# Substitutions in a minibinder against PTGES3L

A loop phenylalanine stood out in the binding site on the target, the putative protein PTGES3L from Boreoeutheria. Together with a nearby tryptophan, it formed an aromatic patch against which the 90-residue helical binder lay. All structures, and all judgments of whether binding rose, fell or held, came from computation rather than measurement.

Target sequence: MERQPARTLWYDRPKYVFMEFCVEDSTDVSVLIEDHRVVFSCRNGDGVELYNEIEFYAKVNSKDSQDKRSGRSITCFVRKWKEKVAWPRLTKEDIKPVWLSVDFDNWRDWEGDDEVELAQVEHYAEDDSDS

Starting binder: SKEKKIDRILKYIKSMIYFNISELMKKLKSEDKKERYEKVMKVLYELIEQYLDQFLEYAKKKGIDLDIAIYKFNKEMIGLIKLFEKKLKQ

Co-folded model of the target and the binder:
Amino acid sequence: MERQPARTLWYDRPKYVFMEFCVEDSTDVSVLIEDHRVVFSCRNGDGVELYNEIEFYAKVNSKDSQDKRSGRSITCFVRKWKEKVAWPRLTKEDIKPVWLSVDFDNWRDWEGDDEVELAQVEHYAEDDSDS
Amino acid sequence: SKEKKIDRILKYIKSMIYFNISELMKKLKSEDKKERYEKVMKVLYELIEQYLDQFLEYAKKKGIDLDIAIYKFNKEMIGLIKLFEKKLKQ
């Protein structure tokens, strides 16, 4: 209610979803990764409580997932339950939170079998040579 | 090269907006036609604005000309806007 979300970056790979909670000088860090969500909380350098609850787009394997403090942030390595399926968003809900961004520095394209099939099926008239 | 990656990022952004707005449209299929249009277009413009900010932050970090980045981004988003306006008309 009064807690603010931390700025969060993400990208995916065939086996993992990578997340970064961008908080410098954090204390009281808590990361709970569950099969369908992650809950993050901490206190930043100004004493402000930060809190994020993110329901994942798809099921993950929480037992094979981990978090690490890296530099001035907290990084999560979230193991996908279904490998090689690209996530069109981090969240189950289709409304994108303003604090959530793709980590374009670490992002790169890759192809999953299902993503290729979905792209071809969803192709519409707008595809009339528009590239 | 970094210009080639920025074009792939832009294509990725376009795909993400397309997928998420298409899902929203399905969710709102039973709503009043005018209300559906207004809700979908509002979310579409909000997503475009958010991605523009993130895209320009990346371009600035990589030393890419912001005028060029803005032009490329807007060109792709105009296409998406036209596409969804057409779909919402039926």

Each trial was built on the running best and compared with it. Residues belong to the binder unless assigned to the target.

## Trial 1: p.Asn20Thr

Asn20, in helix 1, hydrogen-bonded to target Arg89. Introduced into the binder, p.Asn20Thr gave a predicted affinity that was severely compromised. Thr20 rested against target Asp94 and made no such bond. The shorter, branched side chain probably could not reproduce the reach and geometry of the amide.

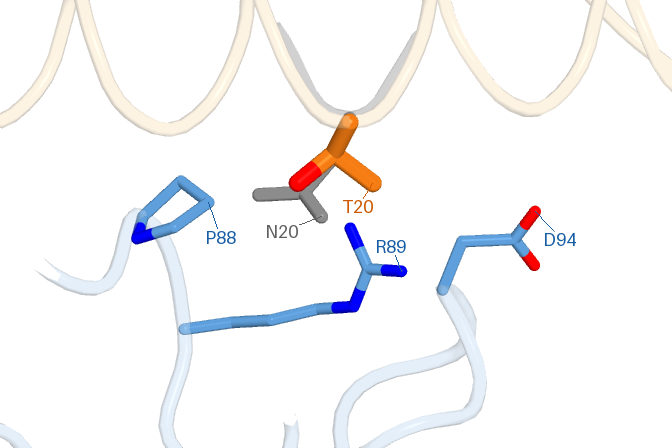
The p.Asn20Thr site with target Pro88, Arg89 and Asp94, showing the old side chain in gray, the new one in orange and target residues in blue. Throughout, dashed lines are the polar contacts of just the one model drawn; the description keeps to bonds found in a majority of the models.

## Trial 2: p.Lys5Trp

Lys5, in helix 1, hydrogen-bonded to the backbone of target Phe104, Asp105 and Trp107 and lay along the Trp107 side chain. Once p.Lys5Trp was adopted, the binder was predicted to bind far more loosely. No reliable binding arrangement emerged. A rigid indole presumably could not replace a flexible amine that donates hydrogen bonds in several directions.

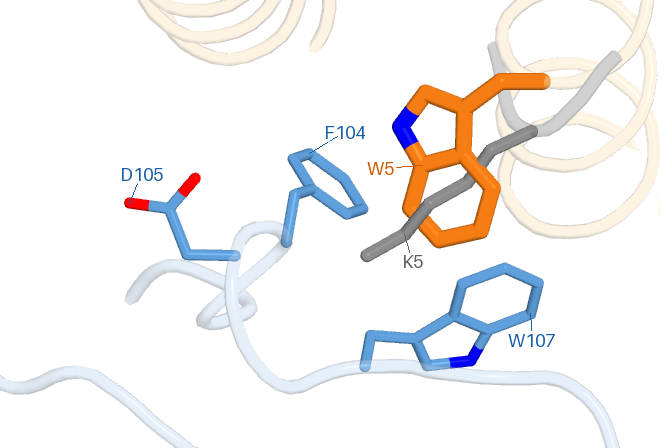
The p.Lys5Trp variant laid onto the earlier pose, with target Phe104, Asp105 and Trp107.

## Trial 3: p.Tyr18Asn

Tyr18, in helix 1, only grazed target Glu122. Against the running best, the p.Tyr18Asn variant was computed to bind more weakly. Asn18 found no stable partner, and the salt bridges from Arg8 to target Asp109 and from Glu57 to target Arg7 disappeared. The effect may have been indirect, since asparagine is a poor helix former.

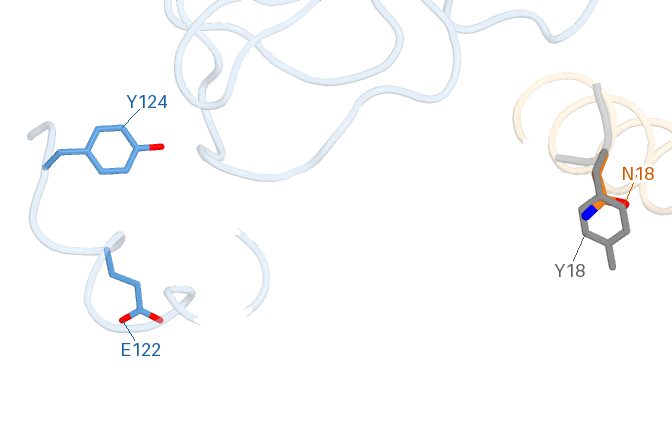
The p.Tyr18Asn site with target Glu122 and Tyr124.

## Trial 4: p.Leu24Tyr and p.Leu47Arg

Leu24 in helix 1 and Leu47 in helix 2 made marginal contact with target Asp94 and Lys96, respectively. The modelled interaction between the target and the double variant suffered greatly. Tyr24 had no persistent target contact, while Arg47 formed a salt bridge with target Asp94. Losing the leucines may have disturbed packing between the helices, but neither substitution was tested alone.

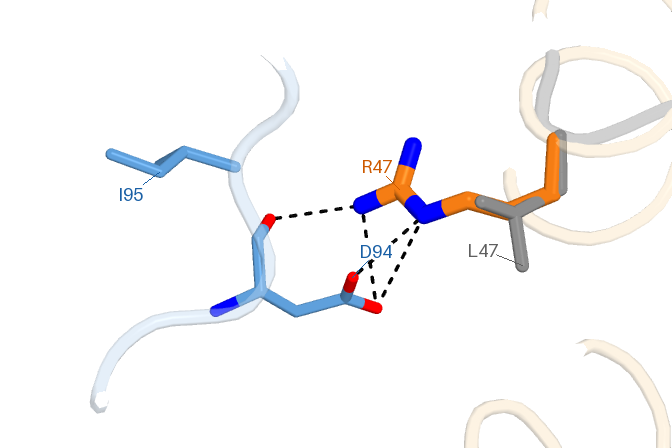
The p.Leu47Arg site with target Asp94 and Ile95, the old binder laid onto the new pose.

## Trial 5: p.Asn20Met and p.Gln54Thr

Asn20 supplied the hydrogen bond to target Arg89, and Gln54, in helix 2, rested on target Ser101. Together, p.Asn20Met and p.Gln54Thr sharply reduced the predicted affinity. The variant could not be placed on the target with confidence. Methionine lacks the amide that served at position 20, although the shorter side chain at 54 may also have contributed.

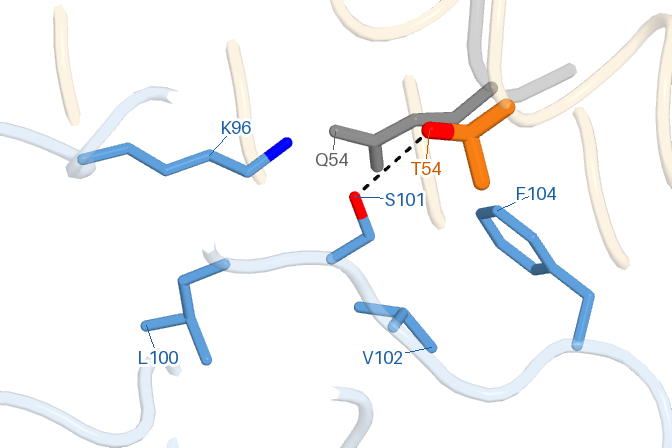
The p.Gln54Thr site with target Lys96, Leu100, Ser101, Val102 and Phe104.

## Trial 6: p.Lys62Arg and p.Glu76Phe

Lys62, in helix 2, formed a salt bridge with target Asp105, whereas Glu76, in helix 3, had no regular target contact. With p.Lys62Arg and p.Glu76Phe adopted, the binder was expected to hold the target much more loosely. Its position on the target became uncertain. Because arginine kept the charge and position 76 lay outside the interface, the contacts did not explain the loss.

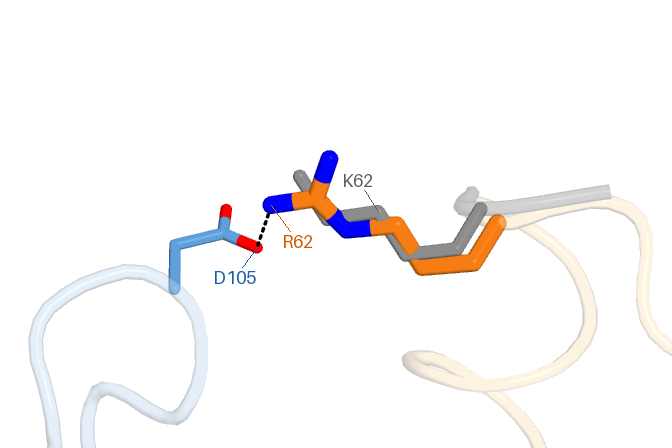
The p.Lys62Arg site with target Asp105.

## Trial 7: p.Gln54Glu

Gln54 lay against Ser101, in a strand of the target. Compared with the running best, the p.Gln54Glu variant was predicted to bind more tightly. Glu54 kept that contact and added a salt bridge with target Lys96 and a hydrogen bond to the backbone of target Val102. A carboxylate of the same reach as the amide apparently suited a site offering both a positive charge and a backbone donor. This variant became the running best.

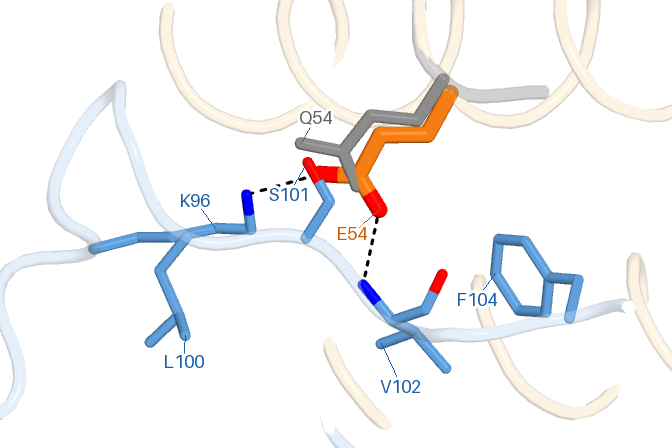
The p.Gln54Glu site with target Lys96, Leu100, Ser101, Val102 and Phe104.

## Trial 8: p.Tyr12Met

Tyr12, in helix 1, covered target Val102, Phe104 and Trp107. The computed interaction with the p.Tyr12Met variant suffered badly. Met12 still met both aromatic residues but no longer reached Val102. Some helix 2 contacts shifted, Lys5 lost its packing against target Trp107, and Arg8 lost its salt bridge with target Asp109. The broad ring probably filled this patch and supported its neighbors better than a thin, flexible chain.

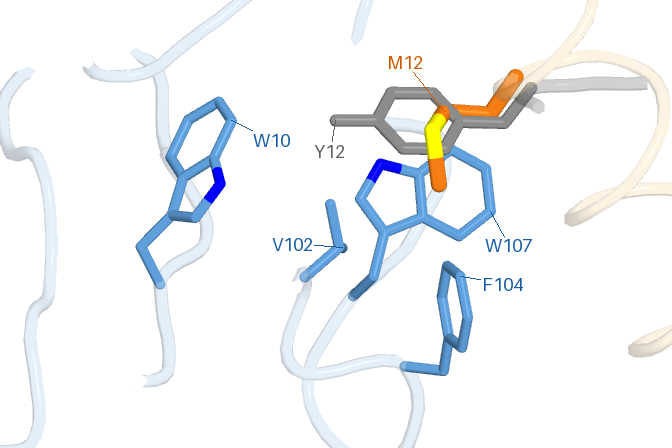
The p.Tyr12Met site with target Trp10, Val102, Phe104 and Trp107.

## Trial 9: p.Tyr58Trp

Tyr58, in helix 2, leaned on target Phe104. Placed in the binder, p.Tyr58Trp gave a much poorer predicted affinity. Trp58 retained the contact and gained a hydrogen bond to target Asp105, but Lys5 no longer lay against target Trp107. The larger ring may have crowded the loop enough to outweigh the added bond.

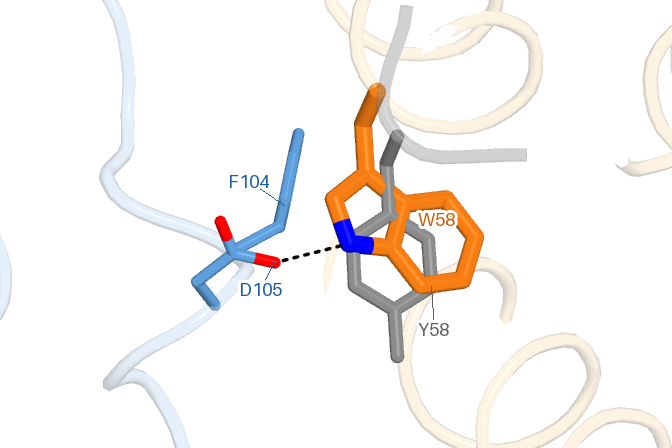
The p.Tyr58Trp site with target Phe104 and Asp105.

## Trial 10: p.Gln50Ser and p.Lys61Arg

Both positions lay in helix 2. In the running best, Gln50 only brushed target Lys96 and Val98, while Lys61 lay against target Asp105 and formed a salt bridge with it. Once p.Gln50Ser and p.Lys61Arg were adopted, the binder bound more tightly in the prediction.

Ser50 sat against target Lys96 and hydrogen-bonded to it, Arg61 preserved the salt bridge, and Tyr12 lost contact with target Val102. The small hydroxyl side chain may have let the target lysine settle closer, but the gain could not be assigned to either substitution. Both were carried forward with Glu54.

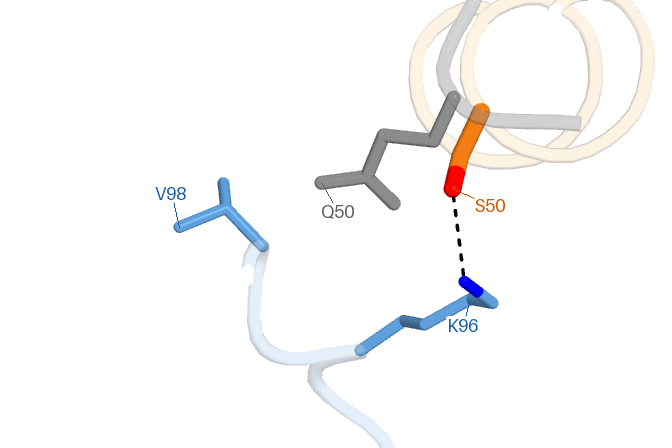
The p.Gln50Ser site with target Lys96 and Val98.

## Trial 11: p.Met16Ala and p.Glu23Lys

In helix 1, Met16 rested on target Pro88 and Glu23 formed a salt bridge with target Arg89. Relative to the running best, the double variant was predicted to bind far more weakly. Ala16 scarcely reached the proline, Lys23 had no lasting partner, and Ser50 lost its packing against target Lys96. Reduced nonpolar cover and charge reversal beside an arginine were both plausible causes.

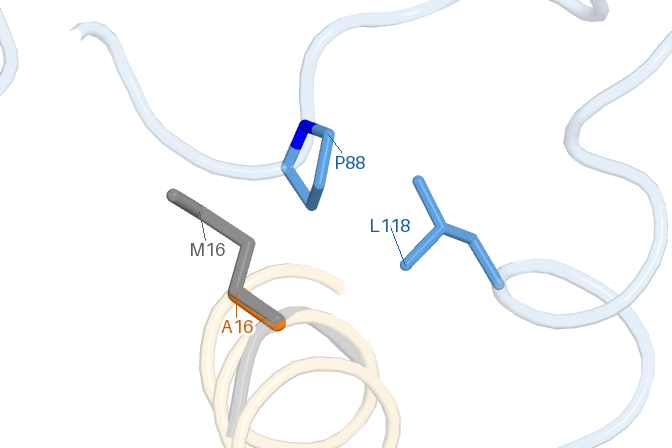
The p.Met16Ala site with target Pro88 and Leu118, the old binder laid onto the new pose.

## Trial 12: p.Lys5Arg and p.Ile9Leu

Lys5 bonded to the backbone of the target's aromatic loop, and Ile9, a helical turn away, contacted target Phe104 and Trp107. The modelled interaction suffered heavily with p.Lys5Arg and p.Ile9Leu.

Leu9 met the same rings, but Arg5 lacked the backbone bond to target Asp105 and the packing against target Trp107. The binder shifted, and although helix 2 gained some contacts, Tyr12 left target Phe104 and Glu54 lost its bond to target Val102. The loop appeared sensitive to side-chain shape, though the two effects could not be separated.

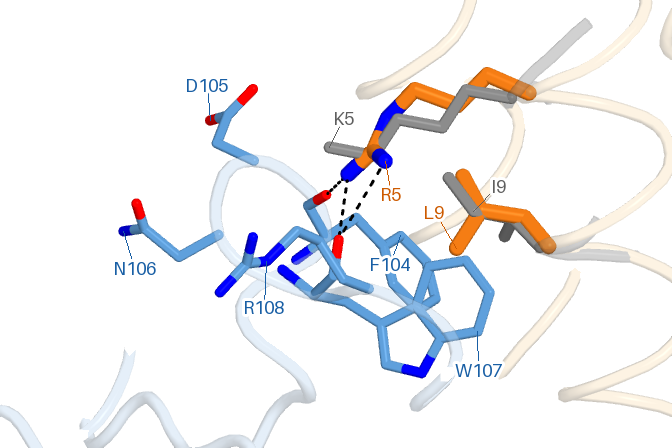
The p.Lys5Arg and p.Ile9Leu sites with target Phe104, Asp105, Asn106, Trp107 and Arg108.

## Trial 13: p.Asn20Glu and p.Leu47Ala

Asn20 now hydrogen-bonded to both target Arg89 and the backbone of target Pro88, and Leu47 lay against target Lys96. Introduced together, p.Asn20Glu and p.Leu47Ala left the predicted affinity greatly compromised. No dependable model of the complex was obtained. Glutamate cannot donate a hydrogen bond to a backbone carbonyl, and alanine offers little nonpolar surface, so either could have been responsible.

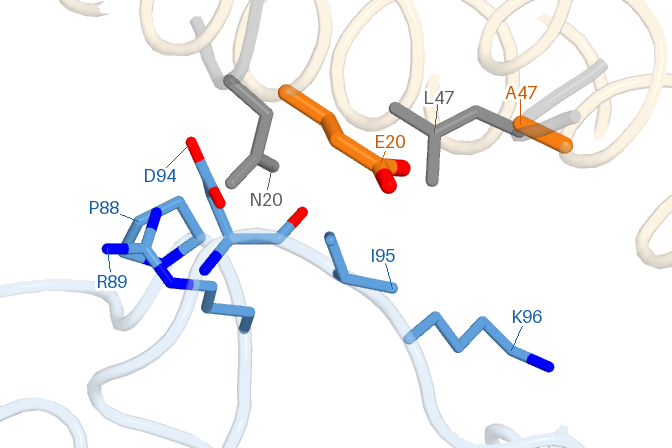
The p.Asn20Glu and p.Leu47Ala sites with target Pro88, Arg89, Asp94, Ile95 and Lys96.

## Trial 14: p.Phe19Val

Phe19, in helix 1, contacted target Pro88. Carrying p.Phe19Val, the binder was expected to bind about as before. Val19 still touched the proline, and Glu23 gained a hydrogen bond to target Tyr57. A smaller nonpolar group seemed sufficient here, but the running best was retained.

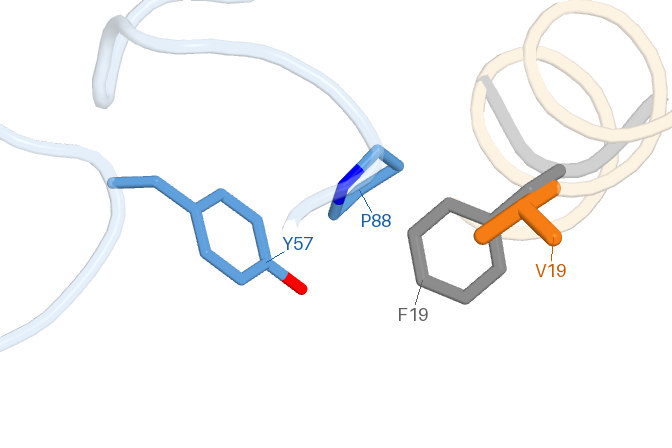
The p.Phe19Val site with target Tyr57 and Pro88.

## Trial 15: p.Ser15Thr

Ser15, in helix 1, had no consistent contact with the target. The p.Ser15Thr variant and the running best were computed to bind about equally. Thr15 reached target Leu118, and Tyr12 regained contact with target Val102. These additions were probably too small to matter, and the substitution was not kept.

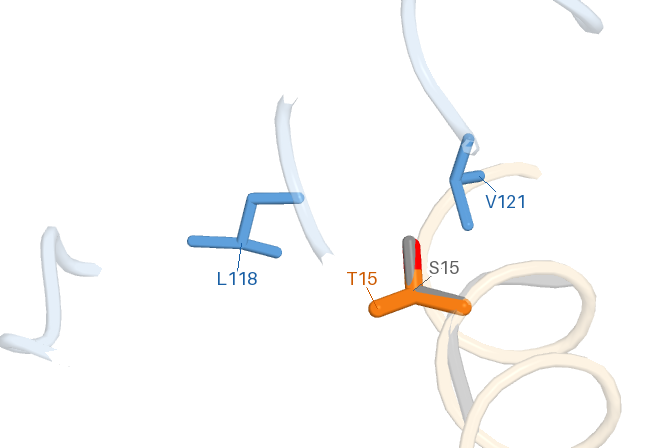
The p.Ser15Thr site with target Leu118 and Val121, the old binder laid onto the new pose.

## Trial 16: p.Ile9Leu and p.Lys62Leu

Ile9 sat against target Phe104 and Trp107, and Lys62 paired with target Asp105. The predicted interaction between the target and this double variant suffered severely. The binding arrangement remained unresolved. Leu62 could not form the salt bridge, yet the charge-preserving Arg62 and the isomeric Leu9 had each appeared in another much poorer pair, so the cause stayed open.

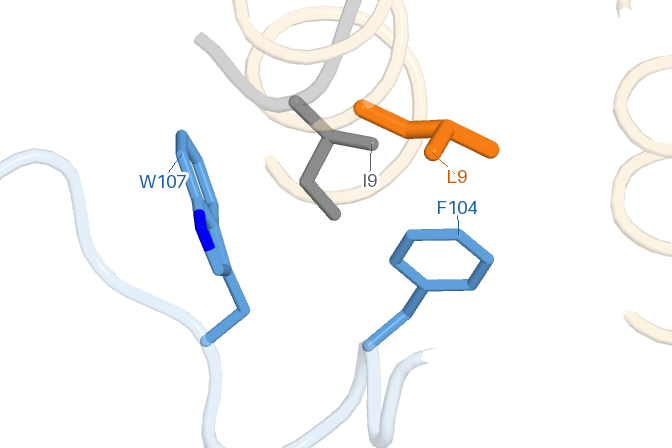
The p.Ile9Leu site with target Phe104 and Trp107.

## The final design

The best design overall came from trial 10 and carried p.Gln50Ser, p.Gln54Glu and p.Lys61Arg, all in helix 2. Its interface was modelled with confidence, and it was predicted to bind far better than the starting design.

Final binder: SKEKKIDRILKYIKSMIYFNISELMKKLKSEDKKERYEKVMKVLYELIESYLDEFLEYAKRKGIDLDIAIYKFNKEMIGLIKLFEKKLKQ

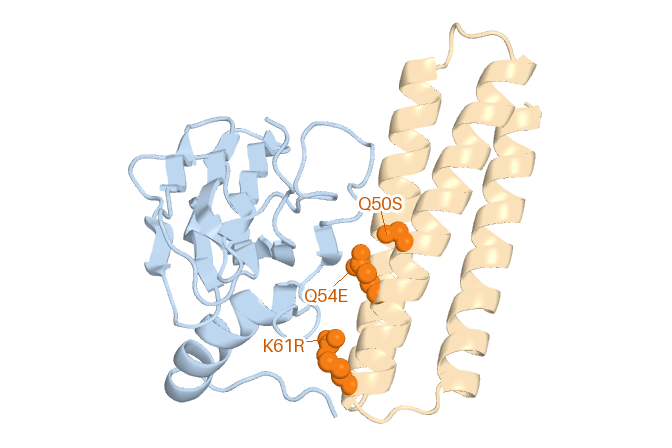
The whole final complex, with the target in pale blue, the binder in pale orange and the side chains that differ from the start as orange spheres.

## What the predictions favored

At target Phe104 and Trp107, the predictions favored a close-fitting nonpolar surface made by Ile9, Tyr12, Ile13 and Tyr58, with Lys5 bonding to the loop backbone. Basic residues at 8, 61 and 62 complemented target Asp109 and Asp105.

Around target Lys96, the favored arrangement combined glutamate at 54, which also bonded to the backbone of target Val102, with a small hydroxyl at 50 and packing from Leu47 and Tyr51. Ser50 was only assessed together with Arg61. At target Pro88 and Arg89, the predictions favored an asparagine at 20, an acid at 23 and nonpolar cover from 16 and 19, with valine tolerated at 19.

The predictions argued against replacing Lys5 or Asn20, thinning the ring at 12, enlarging the ring at 58 or exchanging the peripheral Tyr18 for asparagine. Pairs that altered Ile9, Leu47 or Lys62, or Met16 with Glu23, also fared poorly. A new hydrogen bond or salt bridge was not enough in itself, and the favored designs added polar contacts while largely preserving the fit around the target's aromatic loop.